Researcher: A phenylalanine sits on a strand near the start of this target, beside a helical surface rich in leucine. The protein is a RelE/ParE family toxin from a bacterial type II toxin-antitoxin system, and the binder is a nanobody, numbered sequentially along its chain.

The target is: MKPLRFVGSSLDDLRSMPATVRHALGIELMTVQYGGEPRDFKPMKAVGADAYEIRYRDIHGAFRVIYVARLADAVYVLHAFQKKTQKTPKSDIDLAARRYKSIGE

The starting binder is: QVQLVESGGGLVQAGDSLRLACAASGITVSKLAIGWFRQAPGKEREYIARIDNVFDIPYYADSVKGRYTISRDNAKNTAYLQMNSLKPEDTANYYCAATTKLAYFVPNVKYDYWGQGTQVTVSS

Predicted starting complex, target first:
């Protein structure tokens, strides 16, 4: 099982979410750590090759985690946020893309 | 600077419930991975429960699974261990322990801070 690595403020952003949301996202991230697929995810090509977005929703709203799992050393958590609109804002995409580039360094 | 103080121990009868508290100071409890341990006289210290500091996922030893619940209350800066259906073999000194290191999905957590313990005695 590969470790998680949190890029930039992604850990603090995740910790700011409600406890039930963190629990649900943690289970999905654990699935990715074992080489499995989250229950609801999509490619995020605007972020980078092999970047994906976990999608989760409950009574608190819609939540997203953008990650990279292809690297052998870790599953990289690039960005965690609550979605306020139907489309992922450009600012969240751009932030995740910047962090994607930083993991190659 | 980080201090943990357990409370809520006492003498109860088999089948009773008891809630232990672990009051934290010097740091917000939400940043702590919290573990509960117990030690009966003449026995080694036993891990019983923990809650991680990233996903708030609880983990339980088999000996207490289904009977104990770990939680935290950020407003009171306190972690709790709810113990139900107590048995005489649950008699022990109970300790809370904590670390600020990331402690998710790991079998072995090294705890940096320890409380002084609170005694739980369960009579038959």
């Amino acid at each position: 099982m590969k470790p998680l690595r949190f890029v930039g403020s992604s850990l603090d952003d995740l910790r700011s979410m409600p406890a039930t949301v963190r629990h649900a996202l943690g289970i999905e991230l654990m699935t990715v750590q074992y080489g499995g697929e989250p229950r609801d995810f999509k490619p995020m090509k605007a972020v980078g090759a092999d970047a994906y977005e976990i999608r989760y929703r409950d009574i608190h709203g819609a939540f997203r985690v953008i990650y990279v799992a292809r690297l052998a050393d870790a599953v990289y958590v690039l960005h965690a946020f609550q979605k306020k609109t139907q489309k992922t804002p450009k600012s969240d995409i751009d932030l995740a893309a910047r962090r994607y580039k930083s993991i190659g360094e | 600077q980080v201090q943990l103080v357990e409370s809520g121990g006492g003498l109860v009868q088999a089948g009773d419930s008891l809630r232990l508290a672990c009051a934290a100071s010097g740091i917000t409890v939400s940043k702590l991975a919290i573990g509960w341990f117990r030690q009966a006289p003449g026995k080694e210290r036993e891990y019983i429960a923990r809650i991680d500091n990233v996903f708030d996922i609880p983990y339980y030893a088999d000996s207490v699974k289904g009977r104990y619940t770990i939680s935290r209350d950020n407003a009171k800066n306190t972690a709790y261990l709810q113990m139900n259906s107590l048995k005489p073999e649950d008699t022990a000194n109970y300790y809370c322990a904590a670390t600020t290191k990331l402690a998710y999905f790991v079998p072995n957590v090294k705890y940096d801070y320890w409380g002084q313990g609170t005694q739980v005695t369960v009579s038959s």

Modeller: Every structure and binding effect here is inferred by computation, not observed. Each round is compared with the parent sequence, meaning the best design so far. The starting binder has no reliable predicted placement on the target.

Researcher: Would you expect F55Y, in CDR2, to loosen the binder's hold?

Modeller: Yes, the predicted hold loosens. The swap adds a hydroxyl to the aromatic ring, but neither version docks convincingly, so there are no contacts to explain the loss.

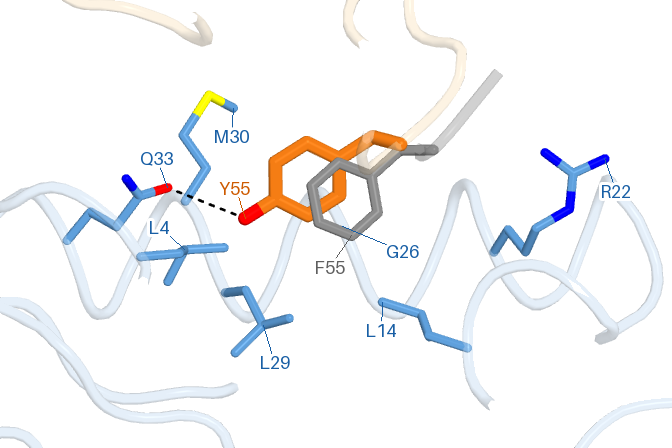
F55Y is shown near target Leu4, Leu14 and Leu29, with the old side chain gray, the new one orange and target residues blue. In every panel, a dashed line is a polar contact in that particular model; the text counts only contacts that most of the models share.

Researcher: Do V54Y in CDR2 and F105Y in CDR3 make a better or a worse binder?

Modeller: A worse one, by prediction. Position 54 gains a bulky ring and position 105 a hydroxyl. The placement remains uncertain, and neither swap can be singled out.

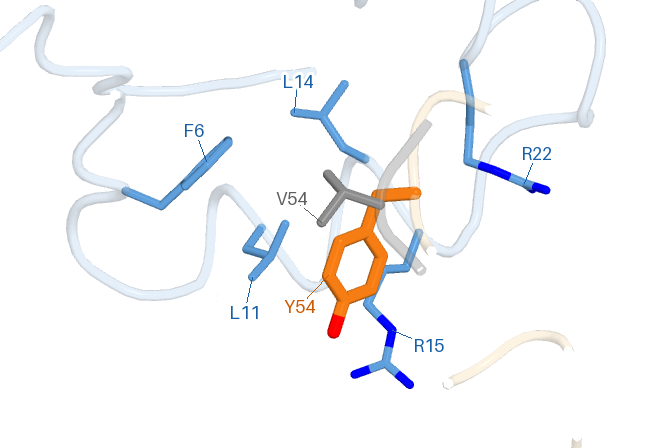
V54Y is shown near target Phe6, Leu11 and Arg15.

Researcher: With V54I and I57V, both in CDR2, does it bind more tightly or more loosely?

Modeller: More tightly in the prediction, and this becomes the parent sequence. A credible complex now appears. Binder Ile54 rests against target Leu11 and makes a backbone hydrogen bond to target Arg22, while binder Val57 lies on the target's helix at Gly26, Ile27 and Met30. Adding a carbon at one position and removing one at the other may improve the hydrophobic fit, though their shares can't be separated.

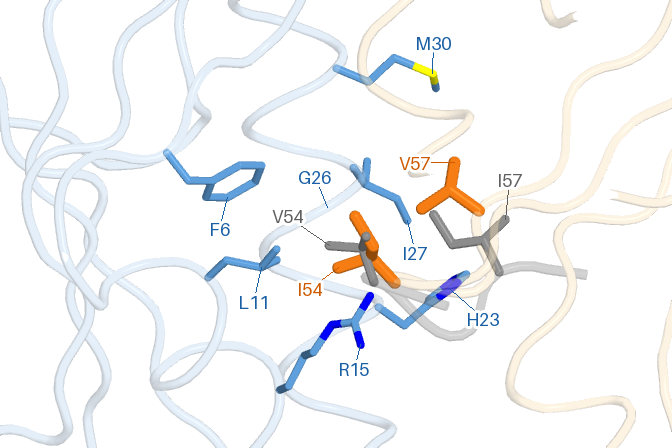
V54I and I57V are shown with target Leu11, Gly26, Ile27 and Met30.

Researcher: Does F55I do anything to binding?

Modeller: Yes, it greatly weakens predicted binding. In the parent, binder Phe55 nestles among target Leu4, Phe6, Leu14, Arg22, Gly26 and Leu29, and its backbone hydrogen-bonds to target His23. With isoleucine, no dependable pose remains. A shorter, branched side chain probably can't fill the space that the flat ring occupies.

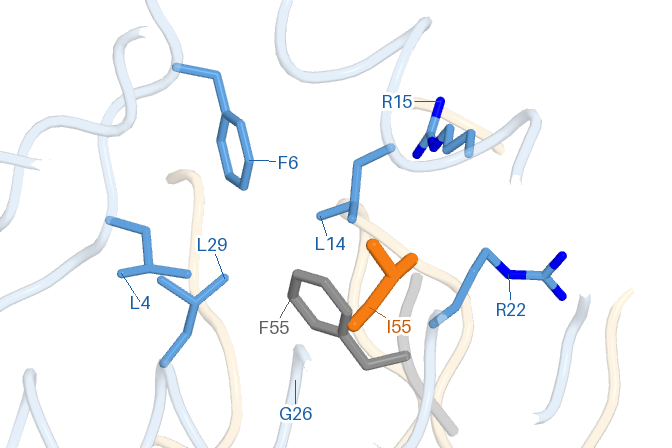
F55I is shown among target Leu4, Phe6, Leu14 and Leu29.

Researcher: With N53Y and I54D in CDR2, does the binder become less sticky?

Modeller: Yes, it is predicted to be far less sticky, and it loses its defined placement. Binder Asn53 only grazes target Arg15 in the parent, while binder Ile54 covers target Leu11. A charge against that leucine could be costly, but so could the bulk of the new tyrosine.

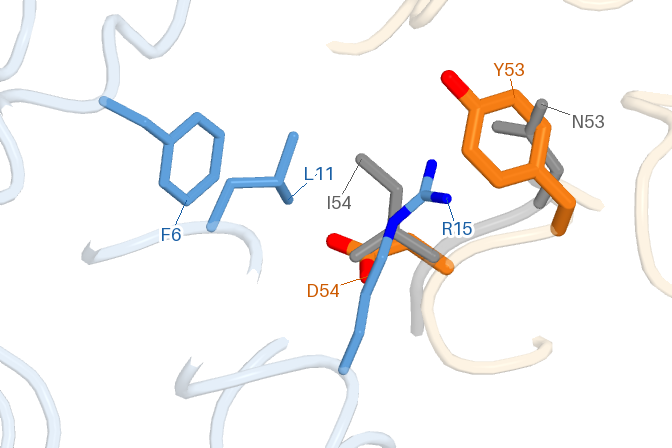
N53Y and I54D are laid onto the earlier design's pose, near target Phe6, Leu11 and Arg15.

Researcher: Would you expect F55Y with V57T to loosen the hold?

Modeller: Yes, the modelled hold loosens sharply, and the docking becomes unreliable. Both swaps bring hydroxyls to largely nonpolar surfaces: the target pocket around binder Phe55, and target Gly26, Ile27 and Met30 beneath binder Val57. Burying a hydroxyl without a partner is costly, which may apply to either. F55Y also fares poorly alone in the first round.

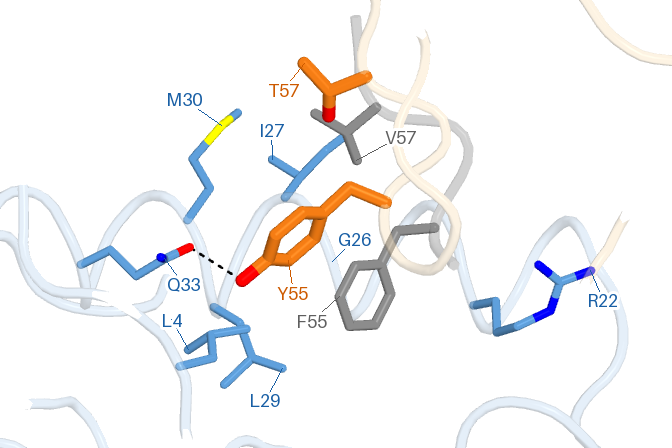
F55Y and V57T are shown with target Leu4, Gly26, Ile27, Leu29 and Met30.

Researcher: Do I54L in CDR2 and L102F in CDR3 make it better or worse?

Modeller: Neither; predicted binding stays comparable, so the parent stands. Binder Leu54 keeps target Leu11 and the backbone bond to Arg22, and also reaches target Phe6 and Arg15. Binder Phe102 adds target Phe6 to the Leu11 contact that leucine makes. This patch seems to accept other hydrophobic shapes without rewarding the extra contact.

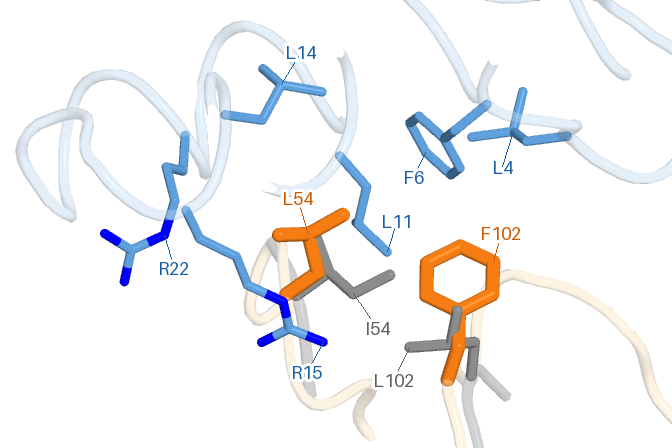
I54L and L102F are shown with target Phe6, Leu11 and Arg15.

Researcher: Does the V57P variant bind more tightly or more loosely?

Modeller: Much more loosely, according to the prediction. Valine's fit against target Gly26, Ile27 and Met30 gives way to an unresolved placement. Proline restricts the backbone and removes its amide hydrogen, so it may distort the loop that also carries binder Phe55.

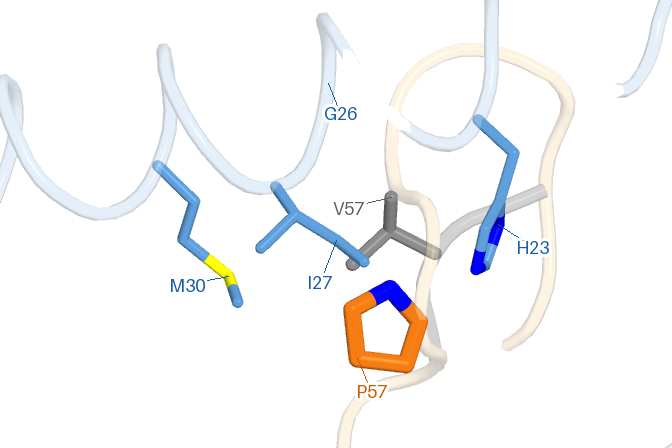
V57P is laid onto the earlier design's pose, beside target Gly26, Ile27 and Met30.

Researcher: Does F105D, in CDR3, change binding at all?

Modeller: Yes, it strengthens computed binding and joins the parent sequence. The phenylalanine has no lasting contact with the target, whereas binder Asp105 settles against target Pro3, in a loop near the start of the chain. A small polar group may suit this edge better than an unused hydrophobic ring.

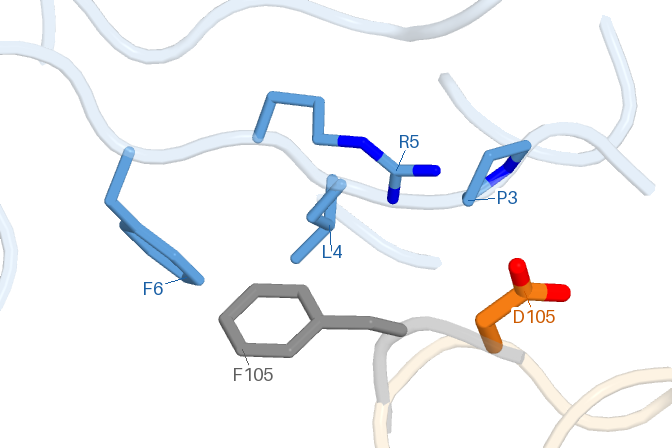
F105D is shown near target Pro3, Leu4 and Arg5.

Researcher: With Y59P in CDR2 and D105S, does it become less sticky?

Modeller: Yes, far less sticky in the model, with no trustworthy pose. In the parent, binder Tyr59 just brushes target Tyr34 and binder Asp105 meets target Pro3. Proline might disturb the backbone, or serine might be a poor substitute for the carboxylate; this pair can't tell us which.

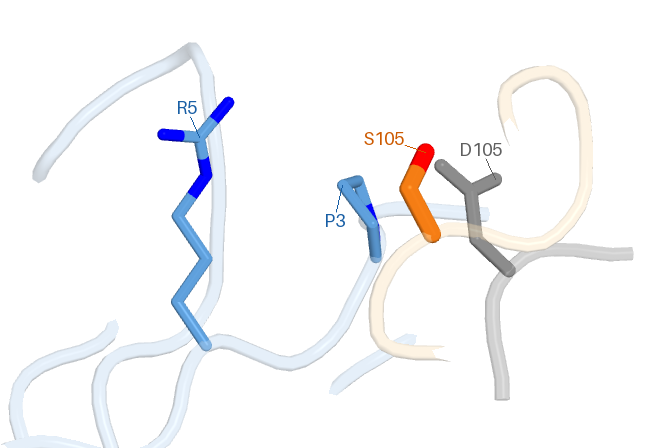
D105S is shown near target Pro3 and Arg5.

Researcher: Would you expect V57L and Y59G to loosen the hold?

Modeller: Yes, the expected hold is looser. Binder Leu57 trades target Ile27 for His23, and Gly59 gives up the light touch on target Tyr34. Binder Ile54 gains target Phe6, but binder Phe55 loses it. Binder Tyr104 also loses its backbone hydrogen bond to target Gln33, and Asp105 leaves target Pro3. The disturbance seems to spread across both loops.

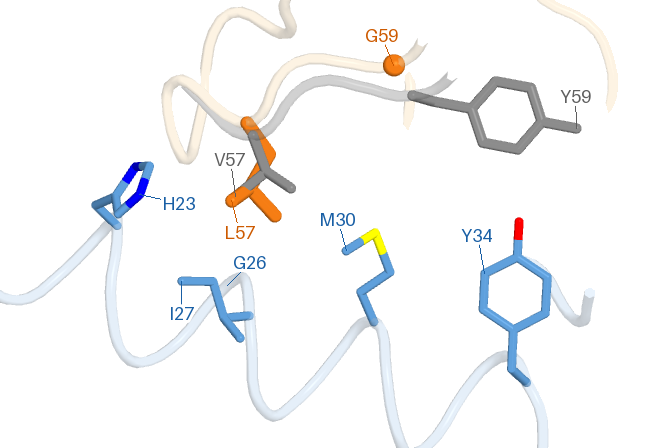
V57L and Y59G are shown with target His23, Ile27, Met30 and Tyr34.

Researcher: Do N53S and Y59F make a better or a worse binder?

Modeller: Neither; the two are predicted to be comparable, and the parent stays. Binder Ser53 drops the faint contact with target Arg15, while Phe59 sits more fully against target Tyr34. Unless the effects cancel, neither the asparagine's amide nor the tyrosine's hydroxyl contributes much.

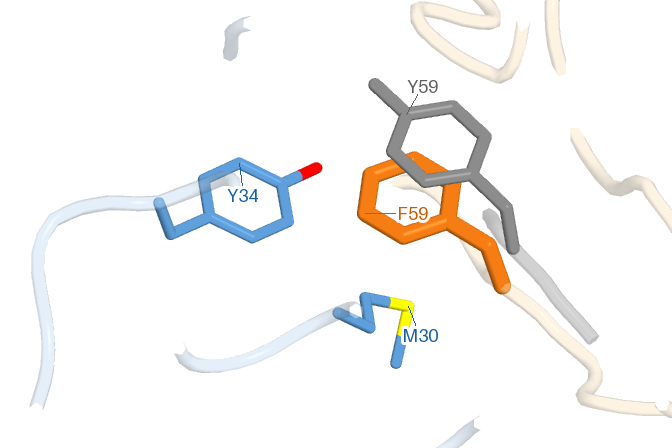
Y59F is shown near target Met30 and Tyr34.

Researcher: With V57I and the CDR3 swap Y104F, is binding tighter or looser?

Modeller: Looser, as modelled. Binder Ile57 touches the same target residues as valine. Binder Tyr104 lies on target Leu4 and Phe6 and has its backbone bond to target Gln33, whereas Phe104 keeps only Leu4. That bond doesn't use the hydroxyl, so its loss suggests a shifted loop, which either swap could cause.

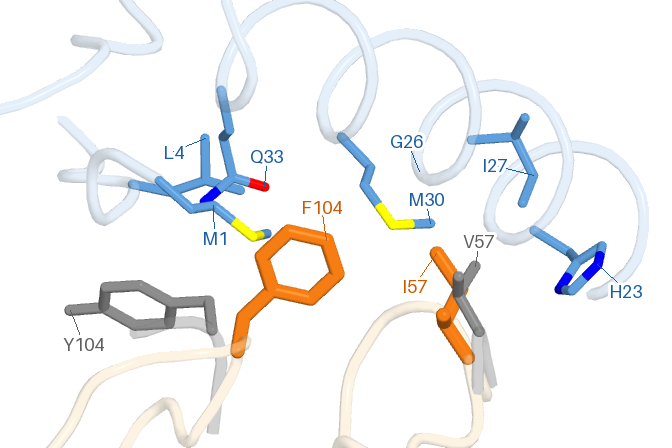
V57I and Y104F are shown with target Leu4, Ile27, Met30 and Gln33.

Researcher: Do V57I and D105F do anything to binding?

Modeller: Yes, they weaken it in the prediction. Binder Ile57 exchanges target Met30 for His23, and position 105 moves from target Pro3 to Met1 and Met30. Binder Asp56 gains a salt bridge to target Arg22, but binder Phe55 loses target Phe6, and Tyr104 loses its bond to target Gln33. The result fits the earlier preference for aspartate at 105, though Ile57 may contribute.

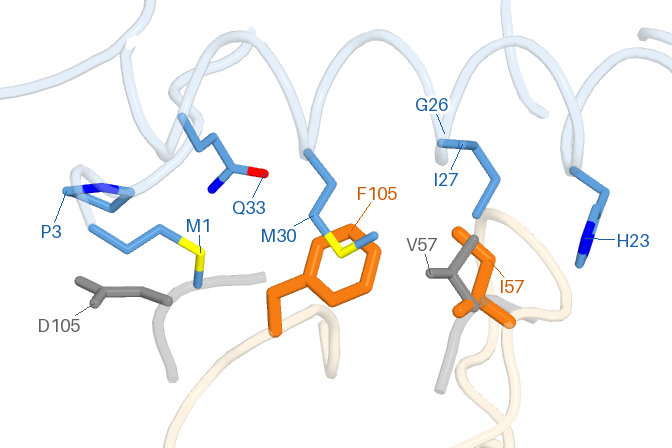
V57I and D105F are shown with target Met1, Pro3, His23 and Met30.

Researcher: With I54T, does the binder become less sticky?

Modeller: No, it is predicted to be about equally sticky, and the parent is kept. Binder Ile54 now contacts target Leu11 and Arg15. Threonine lets go of Leu11 but hydrogen-bonds to Arg15 and retains the backbone bond to target Arg22. The new polar contact may offset both the lost packing and binder Tyr104's bond to target Gln33, which also disappears.

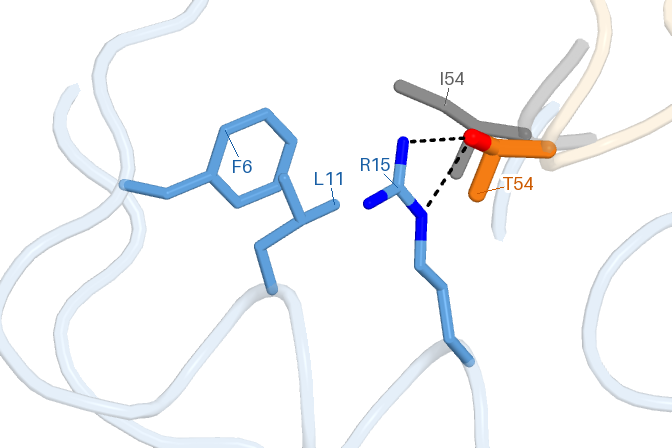
I54T is shown with target Phe6, Leu11 and Arg15.

Researcher: Would you expect A33S in CDR1, together with Y104F, to loosen the hold?

Modeller: No, the predicted hold tightens greatly, and this becomes the parent sequence. Binder position 33 has no persistent target contact as either alanine or serine. Binder Phe104 keeps target Leu4, gives up Phe6 and the backbone bond to Gln33, and lies against target Gly26, Met30 and Gln33. Binder Tyr59 also gains target Met30.

Without its hydroxyl, the ring may sit more comfortably on that helix. Yet Y104F fares worse when paired with V57I, so its context seems to matter. Ser33 could be shaping the loops indirectly, and the credit belongs to the pair.

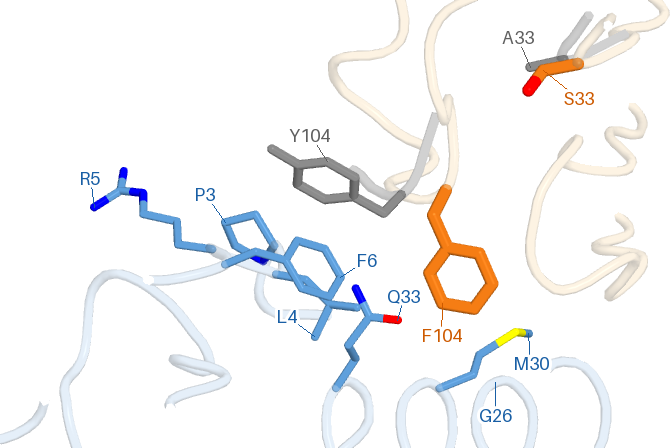
A33S and Y104F are shown with target Leu4, Gly26, Met30 and Gln33.

Researcher: Does K31N, in CDR1, make it better or worse?

Modeller: Worse, by computation. The swap removes a positive charge, but neither side chain stays in touch with the target. Target Met30 gains binder Val57 and loses binder Tyr59, a small rearrangement that doesn't clearly explain the decline.

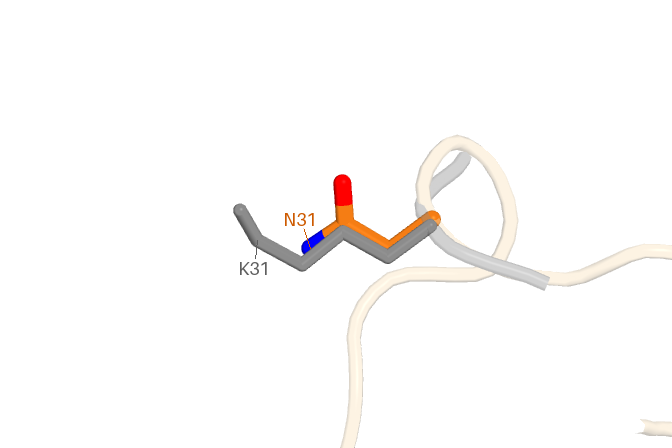
K31N is shown with no target residue close enough to be drawn.

Researcher: Which design comes out best overall?

Modeller: The one carrying A33S, V54I, I57V, Y104F and F105D. Its predicted binding is far better than the starting binder's, and its interface is modelled with confidence.

Its sequence is: QVQLVESGGGLVQAGDSLRLACAASGITVSKLSIGWFRQAPGKEREYIARIDNIFDVPYYADSVKGRYTISRDNAKNTAYLQMNSLKPEDTANYYCAATTKLAFDVPNVKYDYWGQGTQVTVSS

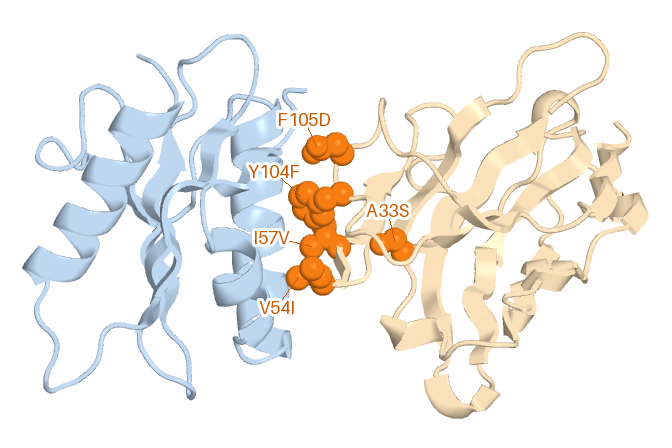
The final complex has the target in pale blue, the binder in pale orange and the side chains that differ from the start as orange spheres.

Researcher: What does this target want from a binder?

Modeller: The predictions favor a hydrophobic core supplied by CDR2 and CDR3. At its center, binder Phe55 fills the pocket formed by target Phe6, Leu14, Arg22, Gly26 and Leu29. The backbone of binder residues 54 to 56 hydrogen-bonds to target Arg22 and His23. Compact valine is favored at binder position 57, over target Gly26 and Ile27. Position 54 is more forgiving, taking isoleucine, threonine, or leucine alongside Phe102. Position 59 accepts either aromatic tried, with Tyr59 resting on target Met30.

In CDR3, binder Leu102 covers target Phe6 and Leu11. Phe104, paired with binder Ser33, spans target Leu4 and the helix around Met30. Aspartate is favored at 105, where in the final model it touches target Pro3 and hydrogen-bonds to target Gln33 and the Leu4 backbone. Binder Val106 beside it meets target Met1.

The predictions argue against tyrosine or isoleucine at binder position 55, proline at 57 and asparagine at 31. Larger side chains or threonine at 57, aspartate or tyrosine at 54, and proline or glycine at 59 also look unfavorable, though they appear only alongside other swaps.